# Side-chain replacements in a minibinder against arsenate reductase

Target, arsenate reductase: MIKFYFHTNNPAKRRAEKWLTKHGLDFQSRNLNKDPLTRDEVLQLLELSPDGTETLVSERSKATKELYAKHPAPTMNQLIDAIQETPQILKSPLIVSGHKMLTGFNADKMGVLVPHQQRRLELSQLLGKLNGRGSSQAMQLAYN

Starting minibinder: SVADELERFFRREYIDQLLRDPGAPPRTPREFFRRVLEAYFGGASEPEVEEVLARLDRYGLHDRMRPVLQ

In silico complex, binder last:
């Protein structure tokens, strides 16, 4: 199940939501202003946020700037409390599927949300088209 | 073209591999295609895998993916 977290109806949220719907992917939408994250859910998001690739936190937001002005090096508890109280600290949207998390909308990355079985069928069909140009029977057996 | 469709498929697979393991990117198109074939068709014999790799090369996929992996 894809989890779709947002706190702002910005262009990225609308594009990501439209993309998921257009591709027939089921997702559970959650407005963080109406249904705040639990402590455990914030911890889960933090565990999915690898150093050096994508950050969970929106550095440009007023809420984030206020957090770091008050606590230049916040403890984990201070960060969790702040996120629960003020979801605008987070990037929006946050899209979670299994161990994958995407932030915002990136058309090149959204395709990784397509399920493995669907991608296997797509590959099998594409490789089958190559068979019509002198492929061997062995290749067809491998990809059925 | 089927080569265009395969390139789009493989570009998505490359992004997915980097998201899962950014520290171990494939170094060559051959290594990359082998990883993808193993992920989806792990029961295929070595001769079957080699046949598909050769076919991908003949249809230009190695050349198409080489700059992607840079």
């Amino acid at each position: 199940m894809i989890k779709f977290y947002f706190h702002t109806n910005n262009p990225a949220k609308r594009r990501a939501e439209k993309w998921l719907t257009k591709h027939g992917l089921d997702f559970q939408s959650r407005n963080l202003n109406k249904d705040p994250l639990t402590r455990d859910e914030v911890l889960q998001l933090l565990e999915l946020s690898p150093d050096g690739t994508e950050t969970l936190v929106s550095e440009r937001s007023k809420a984030t700037k206020e957090l770091y002005a008050k606590h230049p090096a916040p403890t984990m508890n201070q960060l969790i409390d702040a996120i629960q109280e003020t979801p605008q600290i987070l990037k929006s949207p946050l899209i979670v599927s299994g161990h994958k998390m995407l932030t915002g909308f990136n058309a090149d990355k959204m395709g990784v949300l397509v399920p493995h079985q669907q991608r296997r069928l797509e590959l099998s069909q594409l490789l089958g088209k190559l068979n019509g140009r002198g492929s061997s029977q062995a290749m067809q057996l491998a990809y059925n | 073209s089927v080569a265009d469709e395969l390139e789009r498929f493989f570009r998505r697979e490359y992004i997915d591999q980097l998201l899962r393991d950014p520290g171990a990117p494939p170094r060559t198109p051959r290594e990359f295609f082998r990883r993808v074939l193993e992920a989806y068709f792990g029961g295929a014999s070595e001769p079957e895998v080699e046949e598909v790799l050769a076919r991908l090369d003949r249809y230009g996929l190695h050349d198409r993916m080489r700059p992607v992996l840079q």

All structures and binding effects described here are computational predictions, not measurements.

## 1. F9M

F9, in the binder's first helix, rests against target R119, E122, L123 and L126. In the F9M variant, predicted recognition of the target is far poorer than in the parent sequence. No reliable bound arrangement emerges, suggesting that flexible methionine cannot substitute for the broad, rigid ring.

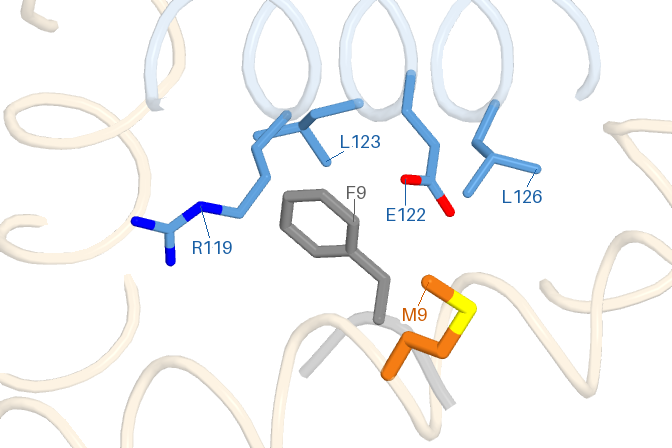
F9M overlaid on the parent pose near target R119, E122, L123 and L126, with the old side chain gray, the new orange and the target blue. Dashes in these pictures mark polar contacts in a single prediction; a bond that most other predictions lack is treated as absent in the text.

## 2. F9R, Y40S and E48G

Besides F9, this variant changes second-helix Y40, which contacts target H116, R119, R120 and L123, and third-helix E48, which grazes target L141. The combination is a large predicted loss for binding. The binder's placement becomes uncertain, plausibly because both aromatic rings are gone, although the individual effects cannot be separated.

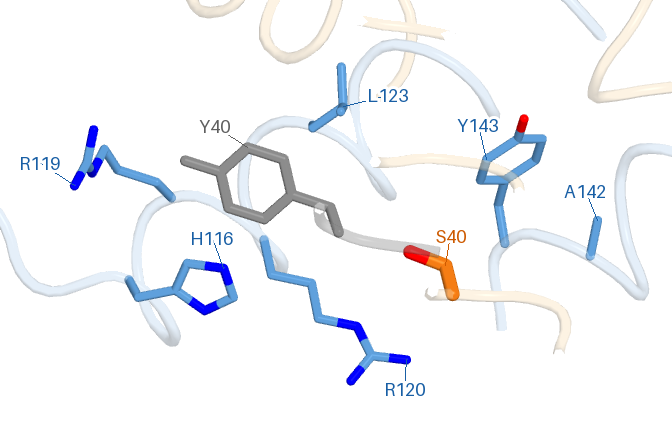
Y40S overlaid on the parent pose, with target H116, R119, R120 and L123.

## 3. E5G, F9R and Y59H

F9R is joined by replacements of first-helix E5, which touches target L126 and forms a salt bridge with K129, and third-helix Y59, which meets target L130. Together they push predicted binding sharply downward. No dependable complex results. Glycine may loosen the helix, but the loss of F9 could suffice.

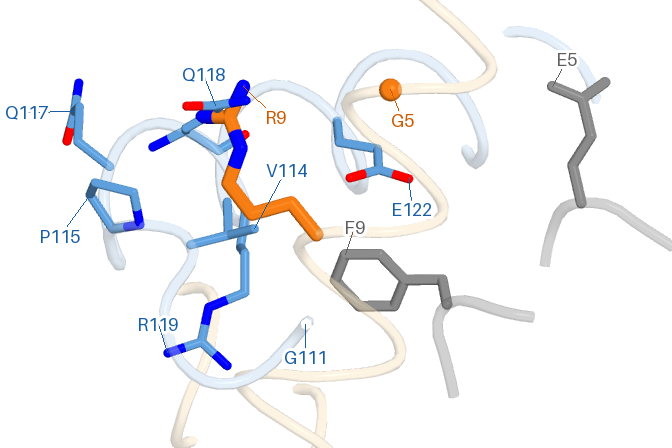
F9R and E5G overlaid on the parent pose, with target V114, Q118, R119 and E122.

## 4. F41W

F41, in the loop after the second helix, lies against target R120, L123 and S124. In the F41W variant, modelled recognition is about equal to that of the parent sequence. Tryptophan keeps these neighbours and reaches target L127 and L141, so the site appears to accommodate a larger ring without rewarding it. F41 is retained.

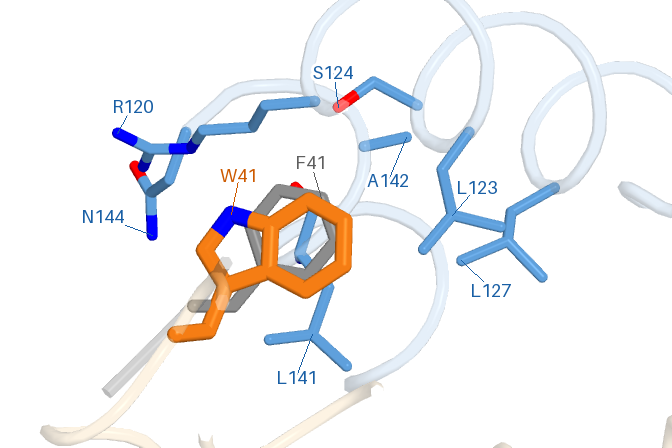
F41W with target R120, L123, S124, L127 and L141.

## 5. L19M, F33L and A44L

First-helix L19 touches target V112, whereas second-helix F33 and loop residue A44 have no stable target partner. The set is a predicted gain for binding, and all three replacements enter the parent sequence.

M19 adds target L102, L44 reaches target A138, and L33 remains uninvolved. Binder F10 and F41 pick up target L123 and L127, respectively, while binder V2 and R55 leave L130. Broader nonpolar contact may explain the gain, but no single replacement can be credited.

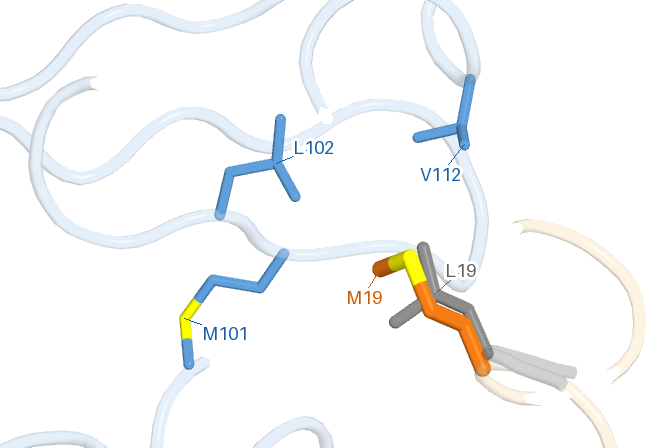
L19M with target M101, L102 and V112.

## 6. F9R

Here F9, lying across target R119, E122, L123 and L126, is replaced alone. F9R pushes predicted binding steeply downward. Again no credible placement is found. Arginine could in principle pair with target E122, but it probably fits poorly beside the leucines and positively charged R119.

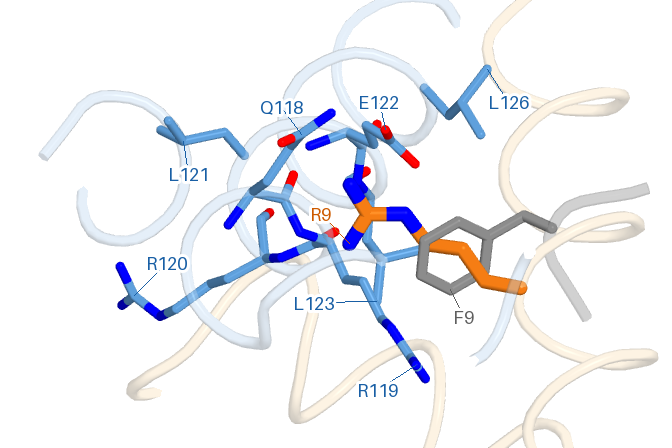
F9R overlaid on the parent pose, with target R119, E122, L123 and L126.

## 7. E5I, R12Y and F41W

E5 pairs with target K129, and F41 covers target R120, L123, S124 and L127. First-helix R12 touches target G111 and forms a salt bridge with E122, but crowds the like-charged R119. In this variant, predicted recognition is far poorer than in the parent sequence. The bound geometry is unresolved. Since F41W was tolerated earlier, suspicion falls on the other replacements, each of which removes a salt bridge.

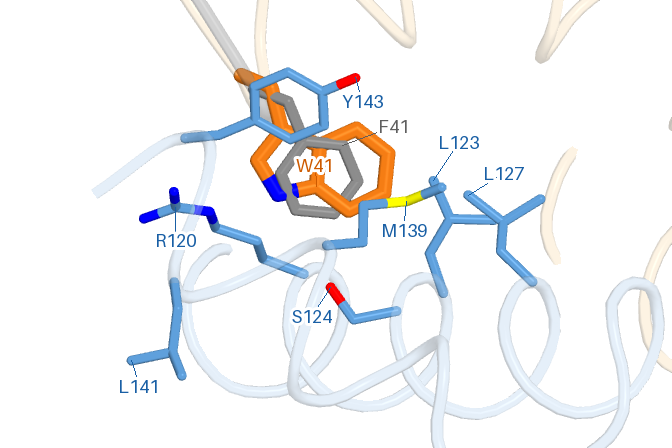
F41W with target R120, L123, S124 and L127.

## 8. L6A

L6, in the first helix, contacts target L126. L6A is essentially binding-neutral in the prediction and is not adopted. Alanine still touches L126, and binder V2 regains target L130, although binder F10 and L44 lose their contacts. A large side chain seems unnecessary here.

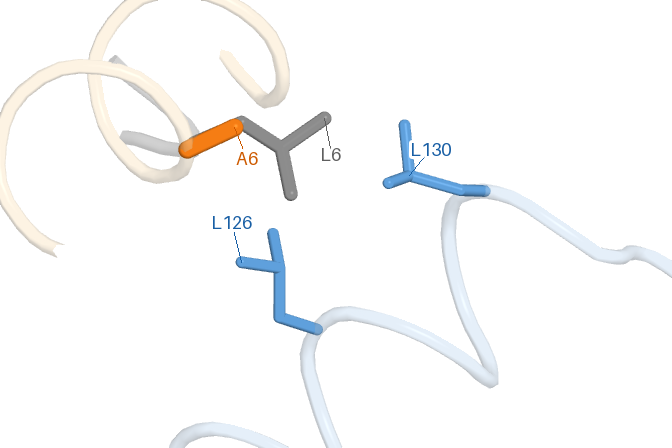
L6A with target L126 and L130.

## 9. Y40L

Y40 spans target H116, R119, R120 and L123, with a backbone hydrogen bond involving R120. Y40L pushes predicted binding downward. Leucine keeps only H116 and R119 and loses the hydrogen bond, suggesting that the short, branched side chain cannot span this site.

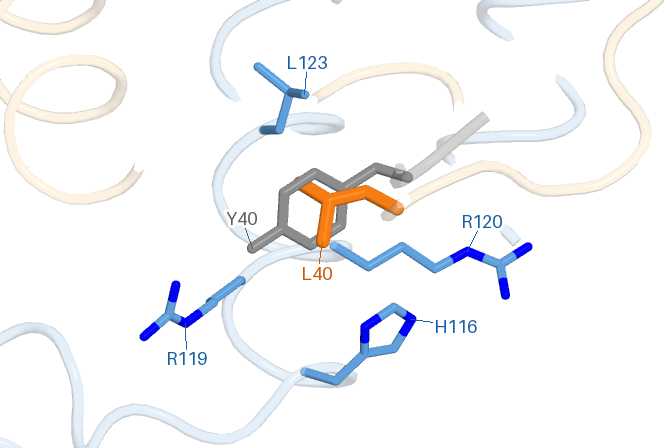
Y40L with target H116, R119, R120 and L123.

## 10. R12I

R12 contacts target G111 and sits between the opposite charges of target E122 and R119. In the R12I variant, predicted recognition is improved over the parent sequence, and the replacement is carried forward.

Isoleucine nestles against target K109, G111 and V112, while binder Y40 gains a hydrogen bond to R119 and binder Y59 one to the backbone of target L130. Nonpolar packing and relief of charge repulsion apparently outweigh the lost salt bridge.

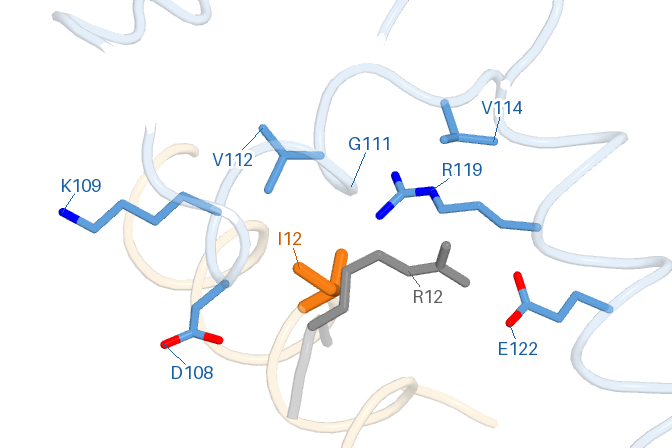
R12I with target K109, G111, V112, R119 and E122.

## 11. F9W, F10I and E51S

F9 occupies its patch between target R119 and L126, neighbouring F10 touches target L123, and third-helix E51 brushes target L141 and N144. The combination is a large loss for modelled binding.

W9 trades target L126 for V114, neither I10 nor S51 holds a contact, and binder E5 loses its salt bridge. The bulkier ring may displace the helix, though its effect is not isolated.

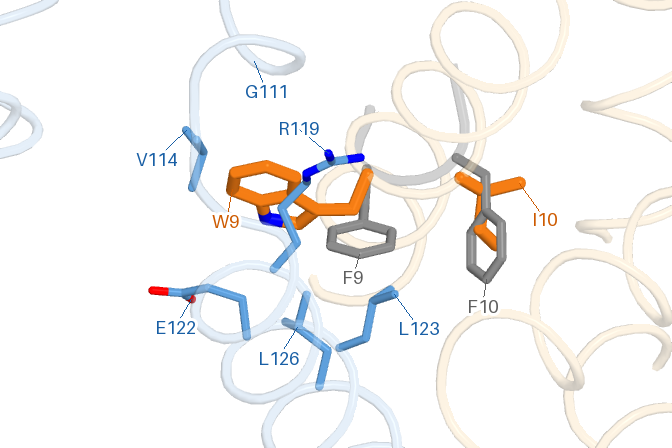
F9W and F10I with target V114, R119, E122, L123 and L126.

## 12. E5Q, A39G and Y40M

E5 pairs with target K129, second-helix A39 skims target H116, and Y40 spans the target from H116 to L123. These replacements leave predicted binding essentially where it was, and the parent sequence stands.

Q5 keeps target L126 without the salt bridge, and G39 remains marginal. M40 loses tyrosine's hydrogen bond to R119 but, unlike leucine, preserves its packing and the backbone bond with R120. Reach may therefore matter more than aromaticity here.

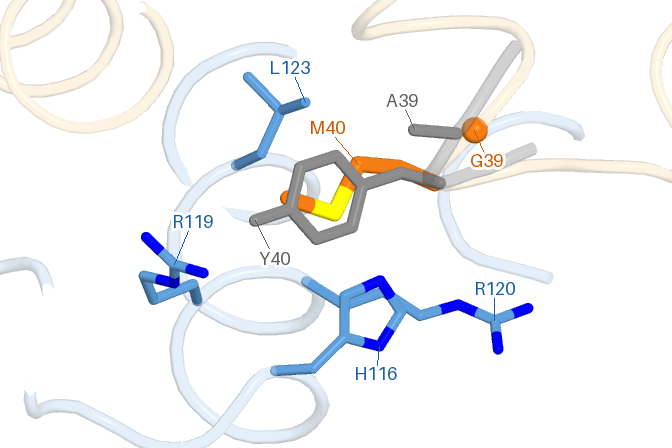
Y40M and A39G with target H116, R119, R120 and L123.

## 13. E5M, F10L and D16Y

E5 contacts target L126 and K129, F10 touches target L123, and first-helix D16 forms salt bridges with target K100 and R119. In this variant, computed recognition is far poorer than in the parent sequence.

M5 keeps only L126, L10 disengages, and Y16 merely leans on K100. Because the E5 salt bridge was dispensable in the preceding variant, losing D16's charge or F10's ring is the likelier cause.

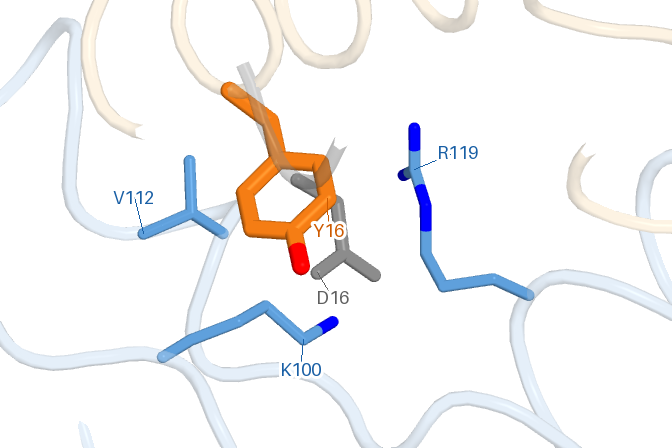
D16Y with target K100, V112 and R119.

## 14. L6V

This replacement revisits L6, which touches target L126. L6V is a predicted loss for binding. Valine keeps L126 and adds target L130, while binder Y40 loses its hydrogen bond to R119. The local contacts do not explain the decline. Since alanine was tolerated in an earlier parent sequence, valine's weaker helix preference is a more plausible cause than its size.

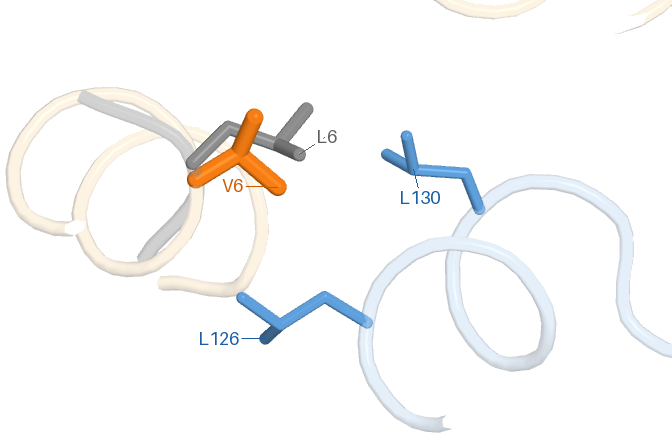
L6V with target L126 and L130.

## 15. R55M

Third-helix R55 hydrogen-bonds to target N131 and rests on L141. R55M moves predicted binding in neither direction appreciably and is not kept. Methionine contacts target L130 instead, and binder L44 takes over L141, so nonpolar contact may offset the lost hydrogen bond.

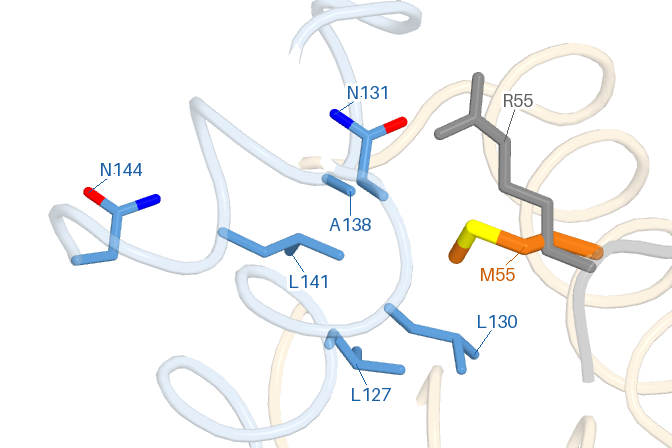
R55M with target L130, N131 and L141.

## 16. I12R, D16E and Y40P

I12 sits against target K109, G111 and V112, D16 bridges target K100 and R119, and Y40 packs and hydrogen-bonds around target R119 and R120. In this variant, predicted recognition is far poorer than in the parent sequence.

No trustworthy complex is obtained. Arginine reverses an earlier gain, glutamate may misplace the charge, and proline probably distorts the helix, but their contributions cannot be distinguished.

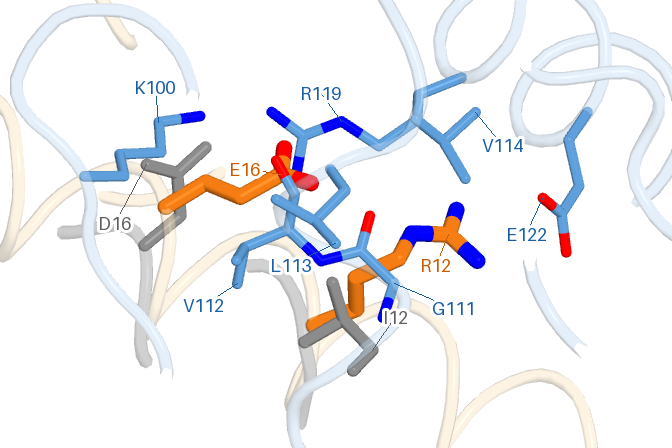
I12R and D16E overlaid on the parent pose, with target K100, V112, R119 and E122.

## The final design and the target's preferences

The best design carries R12I, L19M, F33L and A44L, and is predicted to bind better than the starting sequence, with a confidently modelled interface.

Final sequence: SVADELERFFRIEYIDQLMRDPGAPPRTPREFLRRVLEAYFGGLSEPEVEEVLARLDRYGLHDRMRPVLQ

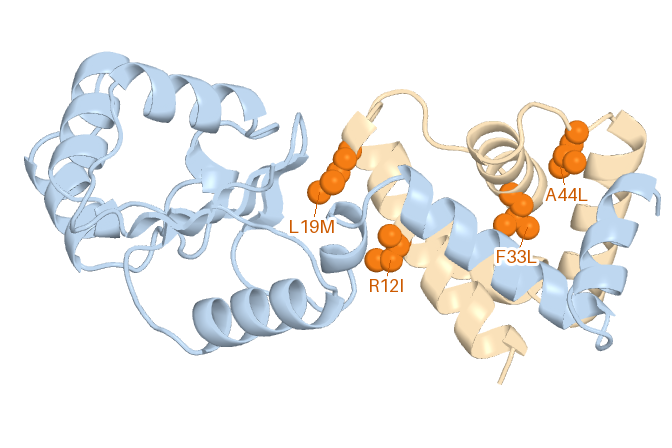
The final complex, with the target pale blue, the binder pale orange and the changed side chains as orange spheres.

The predictions favor phenylalanine at binder position 9, against target R119, E122, L123 and L126; every variant that replaces it fares far worse. Position 12 prefers nonpolar isoleucine to arginine beside target G111 and V112. Position 40 suits a side chain long enough to reach target R120 and L123, such as tyrosine or possibly methionine, and position 41 accepts either phenylalanine or tryptophan.

Evidence from combined replacements, which is less direct, supports keeping F10 against target L123, D16 between target K100 and R119, and M19 near target V112. Binder positions 5 and 55 appear more permissive. The predictions argue against valine at position 6, leucine at position 40, and positive charge at positions 9 and 12, close to target R119.